# Designing an antibody against a halobacterial PH domain-containing protein

The target was a PH domain-containing protein from Halobacteria.

Target sequence: MVVDTGEEQKRTLVYREIIDRFWILWLMIEVRHDSVAVRLSPFQRSFRQISFREIDDIRITTYSSTTYDGWHWGLRRSSGGDTVYRLRGSRGVELVLTTGTRIFIGTQQPADLKAAITRAMESERAVE

Starting Fv, with heavy chain (HC) and light chain (LC) each numbered sequentially: VH: QVQLQQSRAELARPGASVKMSCKASGYTSTDNLAQWVKQRPGQALEWIGYIDLEEDEIKNNQKFKDKATLTADKSSSTAYMQLSSLTSDDSAVYYCARYMKDPEYWGQGTTLTVSS VL: DIVLTQSPAILSVTPGDSVSLSCRASQSVDYYLHWYQQRSHESPRLLITYTYVRVSGIPSRFSGNGSGTDFTLNINSVETEDFGMYFCQQSDSTPWTFGGGTKLEIK

The predicted pose of the binder on its target:
Amino acid sequence: MVVDTGEEQKRTLVYREIIDRFWILWLMIEVRHDSVAVRLSPFQRSFRQISFREIDDIRITTYSSTTYDGWHWGLRRSSGGDTVYRLRGSRGVELVLTTGTRIFIGTQQPADLKAAITRAMESERAVE
Amino acid sequence: QVQLQQSRAELARPGASVKMSCKASGYTSTDNLAQWVKQRPGQALEWIGYIDLEEDEIKNNQKFKDKATLTADKSSSTAYMQLSSLTSDDSAVYYCARYMKDPEYWGQGTTLTVSS
Amino acid sequence: DIVLTQSPAILSVTPGDSVSLSCRASQSVDYYLHWYQQRSHESPRLLITYTYVRVSGIPSRFSGNGSGTDFTLNINSVETEDFGMYFCQQSDSTPWTFGGGTKLEIK
């Protein structure tokens, strides 16, 4: 167990959003110093971490049901690795990975989320 | 303390239309999605569709696209289903199931009999 | 459409027996599989949601497991009120579909 002190404490969390729906589903979104982390409970026991190095583009967009006809809420994965995390509303942030894979993160604050990711990416590059 | 009340049994003639209701009363949450299900005697359940009262979204089973129209009134927390161009194949019990903050609740069912 | 195949169609047991009901999907539904009980002349009742999450008020003798295409509802020590129909439903893809049911009846 490692305890951070104030001066040596890494900033591990730049942004956090929690969305809940349907009794038991919780979507947690974090922007960390080096990654975007998402977890949809109870299906995921731990966060999926998406390193900033894996991210090629960040877009504010609206979820389209024509691409994923039949499923609108929760965690959805395609065989090609495209992933949707969504519990409320249709607005979100789409991450385009260097592999071409797309990850849609539903958020109530898409501009704030995108800005948090962009600022954290800039800060990571400056420290490297 | 949350209760779902479906409208009473209907007797209709072929070619008519009926509109059924499903009203939530008592304590309710903002997470409100209503699904509609058909069950003929001795048969399995058939999913008709859902209406999401929070998101104003409707998804229909294509099988029922021209048969069932789903609507809602948010102010009264009531979901509606209209069945049109009735035939004897539409004779069944129709259930409303509503997903709210608590676990999914089912109404008592509305029996529709279509006969000449 | 995703087809859910339930087996057995009829399961005859004595109260106190433990049983397992199977639901098999024609393609993966991940964890979006739900179990319902329907007693004679009653509305369906949700028992288990998202494969394994027991709904509040459902006795602990009911449990669910599985993932992807193969799902099981377990009933430990069947009680007389447990006899009736059991259906699975998937909510991974519209149209949401139900299985044909398993009738749990007294031997």

Every structure and binding effect here was computed, and none was measured.

## Round 1: LC D30E, Y31F and Y50V

LC D30 formed a salt bridge with target R77, LC Y31 rested against target F43, and LC Y50 covered target I24, L25 and F43. With all three mutated, the design ranked far below the starting antibody, which stayed the incumbent. No reliable pose emerged. Valine probably could not span the hydrophobic patch as tyrosine had, though that mutation was not tested alone.

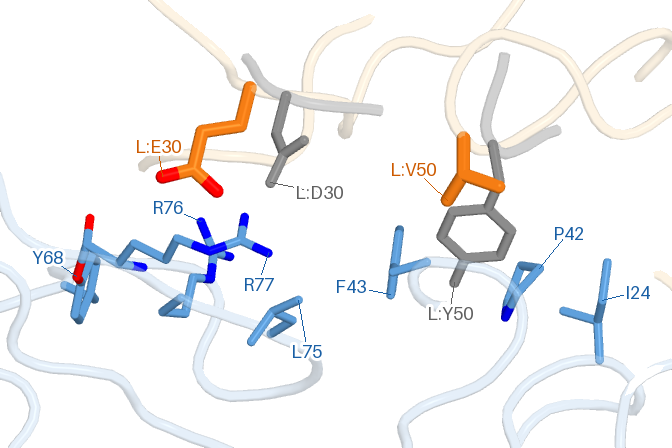
LC Y50V and D30E near target I24, F43 and R77, with old side chains gray, new ones orange and target residues blue. Here and below, any dashes link polar atoms that lie close in one sampled model; the discussion ignores those that don't recur across predictions.

## Round 2: LC V53T

In CDR-L2, LC V53 lay against target W23 and I24. Threonine left predicted affinity essentially unchanged, and the incumbent stayed. Similar in shape to valine, it kept both contacts. Elsewhere, the LC D30 salt bridge and a hydrogen bond from LC Y52 to the target P42 backbone disappeared at no evident cost.

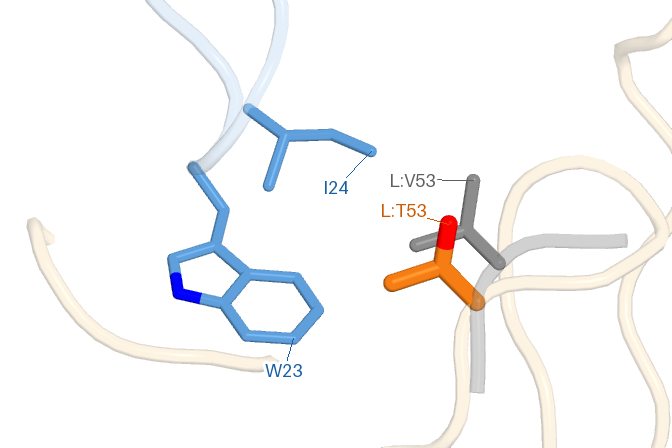
LC V53T beside target W23 and I24.

## Round 3: HC D52R, E57N and Y99R

HC D52 paired with target R21, HC E57 grazed target W73, and HC Y99 leaned on target F22. The variant ranked much lower and could not be placed with confidence. Likely it suffered from setting arginine opposite arginine, from replacing an aromatic contact with a charge, or both.

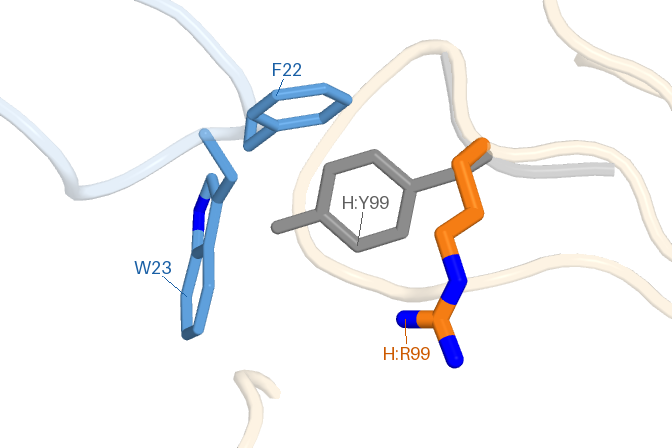
HC Y99R, laid onto the earlier pose, with target F22 and W23.

## Round 4: HC D31S with LC Y31F and D92Q

HC D31 formed salt bridges with target R21 and R88, LC Y31 contacted target F43, and LC D92 only brushed target W71 and R76. The design ranked about level with the incumbent and was not kept. The serine gave up the salt bridges, the glutamine made only glancing contacts, and the phenylalanine still met target F43. The HC D31 charge and LC Y31 hydroxyl therefore seemed dispensable, making Y31F an unlikely culprit in round 1.

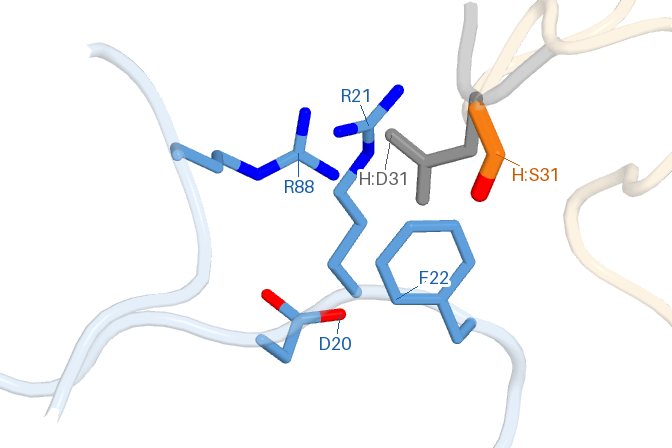
HC D31S near target R21, F22 and R88.

## Round 5: HC E57K with LC Y32L and T49V

HC E57 skimmed target W73, and the framework residue LC T49 touched target W23. LC Y32 both packed against target F43 and hydrogen-bonded to the target L75 backbone. Predicted affinity was far lower, with no dependable pose. Leucine offers neither a ring nor a hydroxyl, making it a plausible cause, although the new lysine may also have been unwelcome on this arginine-rich surface.

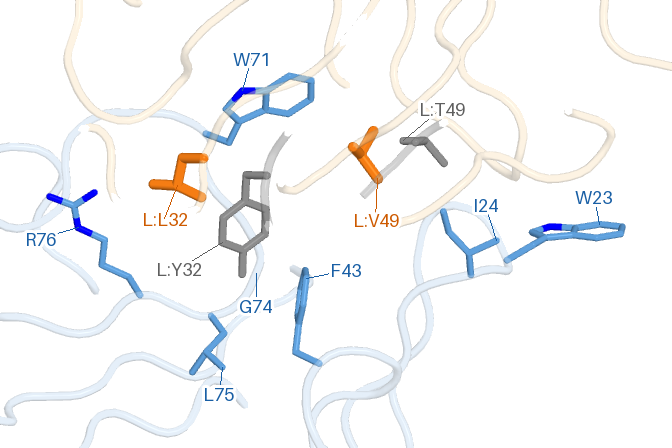
LC Y32L and T49V with target W23, F43 and L75.

## Round 6: HC D31P with LC Y31N and Y32L

These mutations replaced an acid facing target R21 and R88 and both CDR-L1 tyrosines on target F43. The result ranked far lower, and its position on the target was uncertain. Since serine had been tolerated at HC 31, suspicion fell on the missing rings, or on proline distorting CDR-H1, more than on the lost charge.

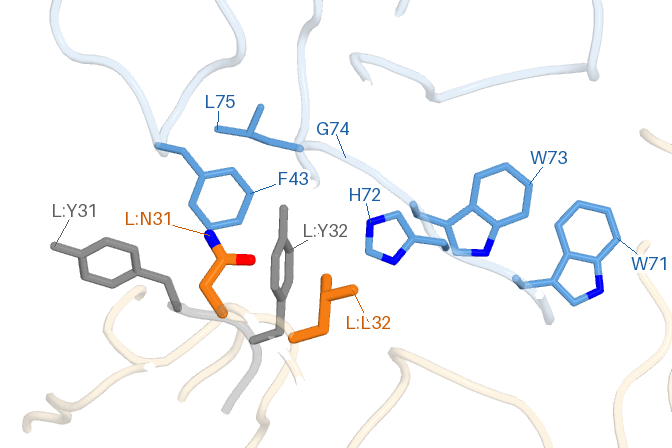
LC Y32L and Y31N near target F43 and L75.

## Round 7: HC P103G

HC P103, in CDR-H3, sat against target W23. With glycine there, predicted affinity was higher, and this design became the incumbent. Glycine itself hardly reached target W23, but HC L33 and LC W96 now packed against target W73, and LC V53 moved from target W23 to P42. HC E55 lost its packing with target W73. Removing the rigid proline may have let the whole antibody settle into a better fit.

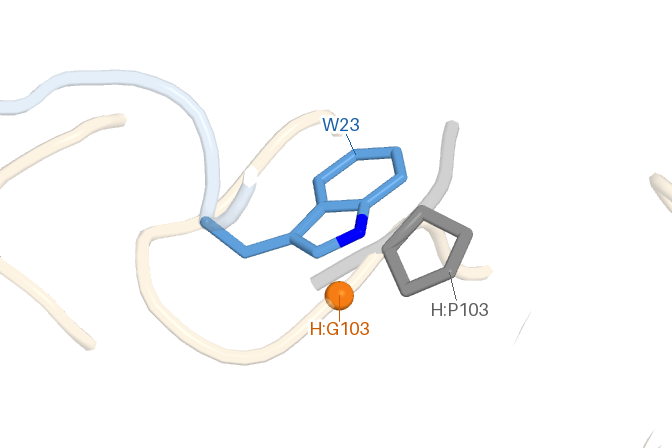
HC P103G beside target W23.

## Round 8: HC Y99G and G103L with LC D92E

HC Y99 contacted target F22, HC G103 lay at the edge of target W23, and LC D92 now held target R76 through a salt bridge and a backbone hydrogen bond. This combination ranked much lower and gave no trustworthy pose. Glutamate preserved the charge, so losing the tyrosine or crowding CDR-H3 with leucine seemed more likely explanations.

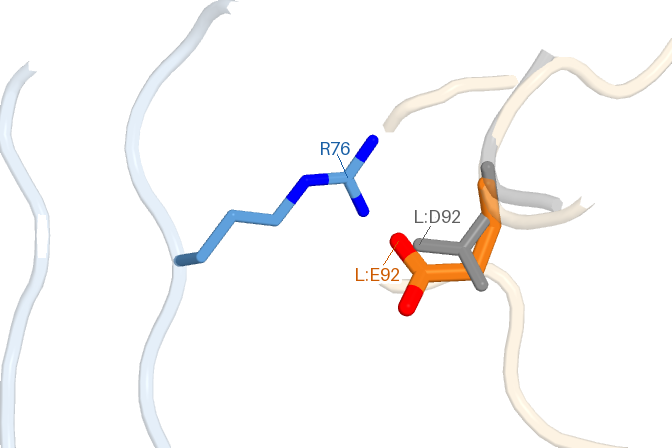
LC D92E, overlaid on the earlier pose, with target R76.

## Round 9: HC D52Q and K59Y with LC Y32M

HC D52 was paired with target R21, HC K59 lightly touched target W71, and LC Y32 engaged target F43 and L75. Predicted affinity was far lower. The antibody adopted a different pose, with the glutamine on target W73, the methionine on target W26 and the new tyrosine lacking a steady partner. Losing a salt bridge and an aromatic anchor together probably undermined the original arrangement.

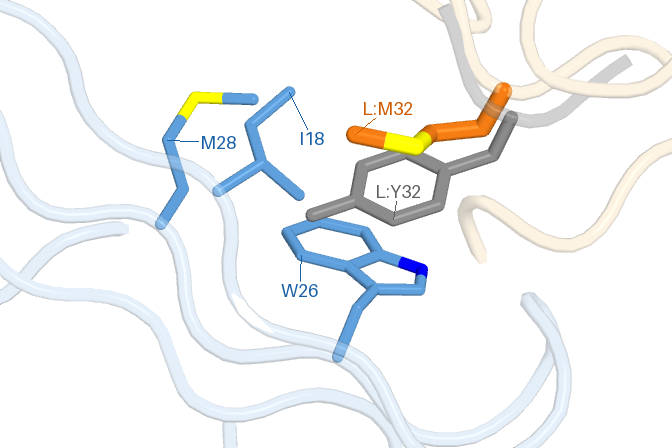
LC Y32M, with the old binder laid onto the new pose, near target I18, W26 and M28.

## Round 10: LC T49E

By now LC T49 made only slight contact with target W23 and I24. Glutamate ranked lower and was discarded. It did pack against target W23, but bringing a charge to hydrophobic side chains, with no salt bridge to compensate, probably cost more than the contact returned.

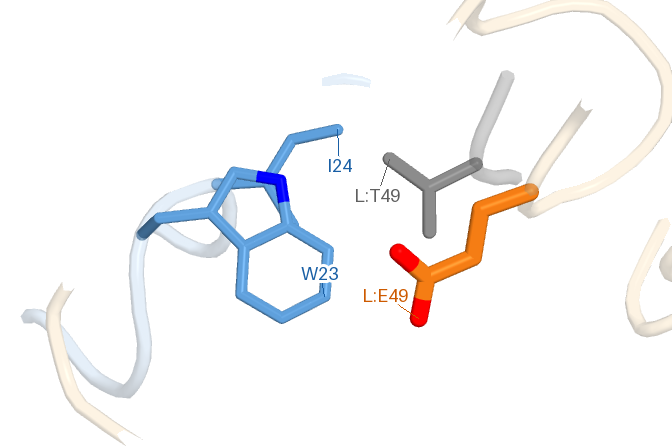
LC T49E beside target W23 and I24.

## Round 11: HC E55S and G103S with LC Y50N

HC E55 formed salt bridges with target R21 and R86 and a hydrogen bond to the target G89 backbone. HC G103 skirted target W23, while LC Y50 spread across target I24, L25, P42 and F43. The variant ranked far lower, without a convincing pose. Short polar side chains presumably could replace neither the long acid nor the broad ring, though their effects could not be separated.

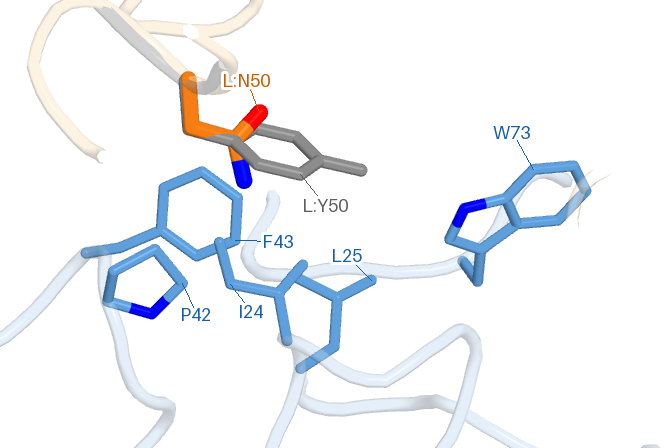
LC Y50N, placed on the earlier pose, with target I24, L25, P42 and F43.

## Round 12: HC L33F with LC V55A and W96F

HC L33 touched target F22 and W73, LC V55 had no steady contact, and LC W96 lay on target W73. The design ranked higher and took over as incumbent. Both phenylalanines packed against target W71, as did HC Y50, and HC F33 retained the target F22 contact. The alanine brushed target W23, HC E55 regained target W73, and HC K101 lost a salt bridge with target D20. Enlarging one side chain while trimming another may have made a better aromatic pocket for target W71, but no single mutation could be credited.

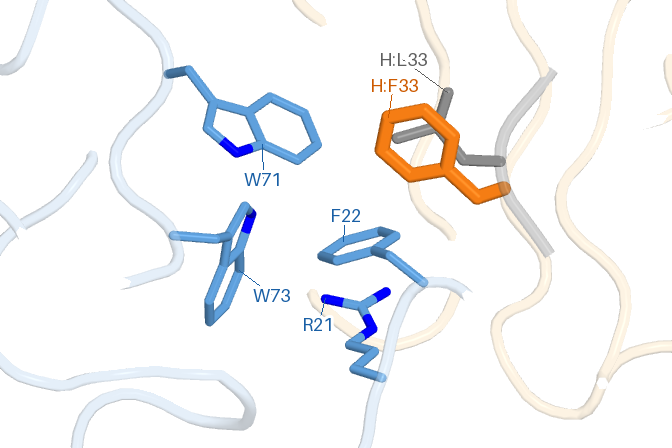
HC L33F among target R21, F22, W71 and W73.

## Round 13: HC G103D with LC S56T and D92V

HC G103 and LC S56 both bordered target W23. LC D92 had a salt bridge with target R76 and a backbone hydrogen bond with target W71. Predicted affinity was lower, so the incumbent stood. The aspartate and threonine stayed peripheral, valine lost both polar interactions, and HC F33 and Y50 came off target W71. Gains elsewhere, including an HC E55 salt bridge to target R86, apparently did not compensate. Glutamine had been tolerated at LC 92, but that was before the aspartate engaged target R76.

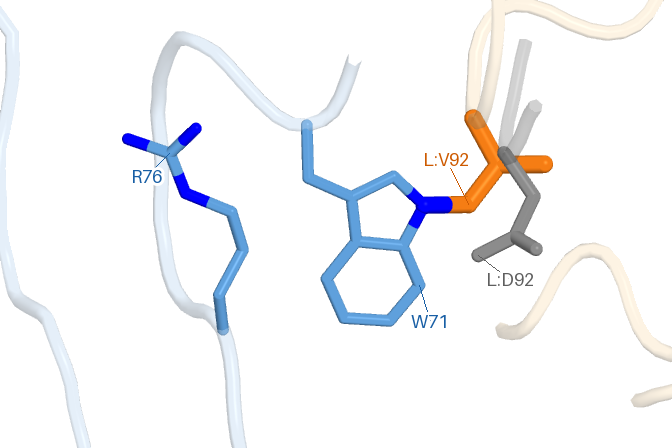
LC D92V near target W71 and R76.

## Round 14: LC F96P

LC F96, in CDR-L3, packed against target W71. Proline alone made predicted affinity far lower and left the pose unresolved. It probably removed one wall of the aromatic pocket and may also have bent the loop.

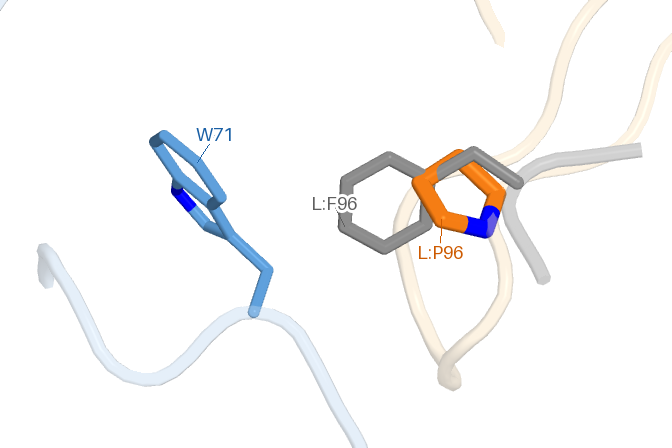
LC F96P, superimposed on the earlier pose, with target W71.

## Round 15: LC T51I, V53T and T94A

LC T51 had no stable contact, LC V53 touched target I24 and P42, and LC T94 hydrogen-bonded to the target D69 backbone. Together the mutations ranked higher and were carried forward. Alanine packed against target D69 and bonded with it backbone to backbone, threonine kept only target I24, and isoleucine stayed clear of the target. HC F33 and Y50 gained packing with target W73, although HC Y50 left target W71, and LC T49 and Y52 lost contacts. A closer CDR-L3 approach might explain the gain, but alanine was never tested alone.

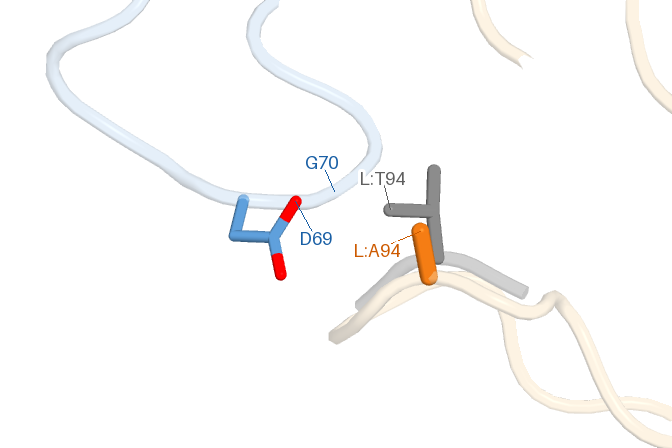
LC T94A beside target D69 and G70.

## Round 16: HC N32D, M100F and D102R

HC N32 had no steady partner, while HC M100 and D102 only grazed target W23. The ranking hardly moved, and the incumbent remained. The replacements were just as peripheral, which probably explains why even a charge reversal mattered little.

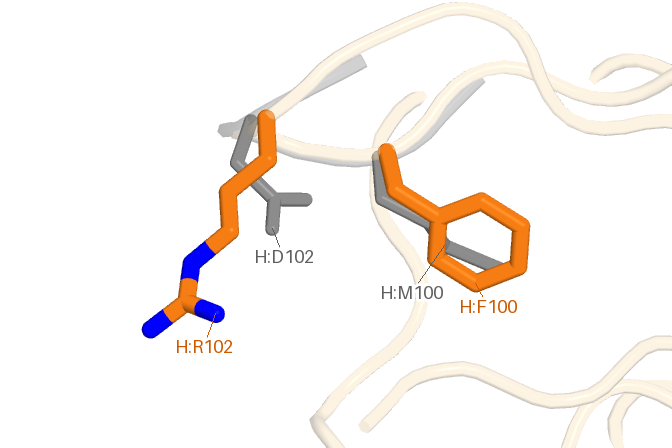
HC M100F and D102R, with no target residue close enough to be drawn.

## The best design and what the predictions favor

The round 15 design was best overall, with a confidently modelled interface and far higher predicted affinity than the start. It carried HC L33F and P103G, plus LC T51I, V53T, V55A, T94A and W96F.

Final sequence: VH: QVQLQQSRAELARPGASVKMSCKASGYTSTDNFAQWVKQRPGQALEWIGYIDLEEDEIKNNQKFKDKATLTADKSSSTAYMQLSSLTSDDSAVYYCARYMKDGEYWGQGTTLTVSS VL: DIVLTQSPAILSVTPGDSVSLSCRASQSVDYYLHWYQQRSHESPRLLITYIYTRASGIPSRFSGNGSGTDFTLNINSVETEDFGMYFCQQSDSAPFTFGGGTKLEIK

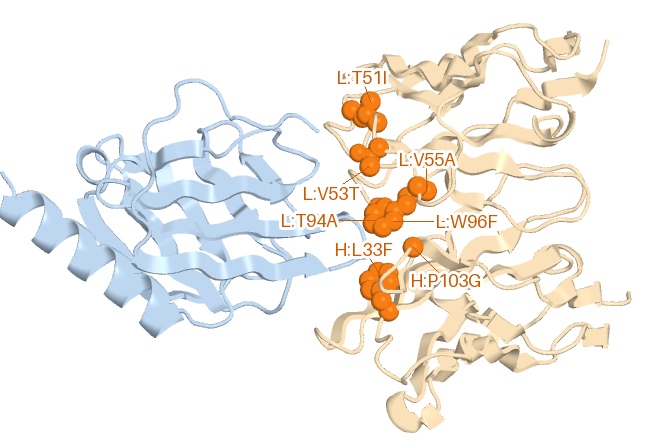
The final complex, with the target pale blue, the binder pale orange and side chains that differ from the start as orange spheres.

The predictions favored aromatic rings against the target's hydrophobic surfaces. HC F33, Y50 and Y99 and LC F96 surrounded target F22, W23, W71 and W73. LC Y31, Y32 and Y50 gathered around target F43, with LC Y32 also hydrogen-bonding to the target W73 and L75 backbone. Phenylalanine appeared sufficient at LC 31.

Around those rings, the models favored acids facing the target's arginines: HC D52, E54 and E55 toward target R21, R86 and R88, and LC D92 toward target R76. The salt bridges from HC D31 and LC D30 seemed more expendable. Glycine was favored at HC 103, and alanine at LC 94 suited a close approach to target D69.

The predictions argued against a charge at LC 49 and proline at LC 96, each tested alone. Combined mutations also suggested avoiding nonaromatic side chains at LC 32, LC 50 and HC 99, and the loss of acids at HC 52 and 55.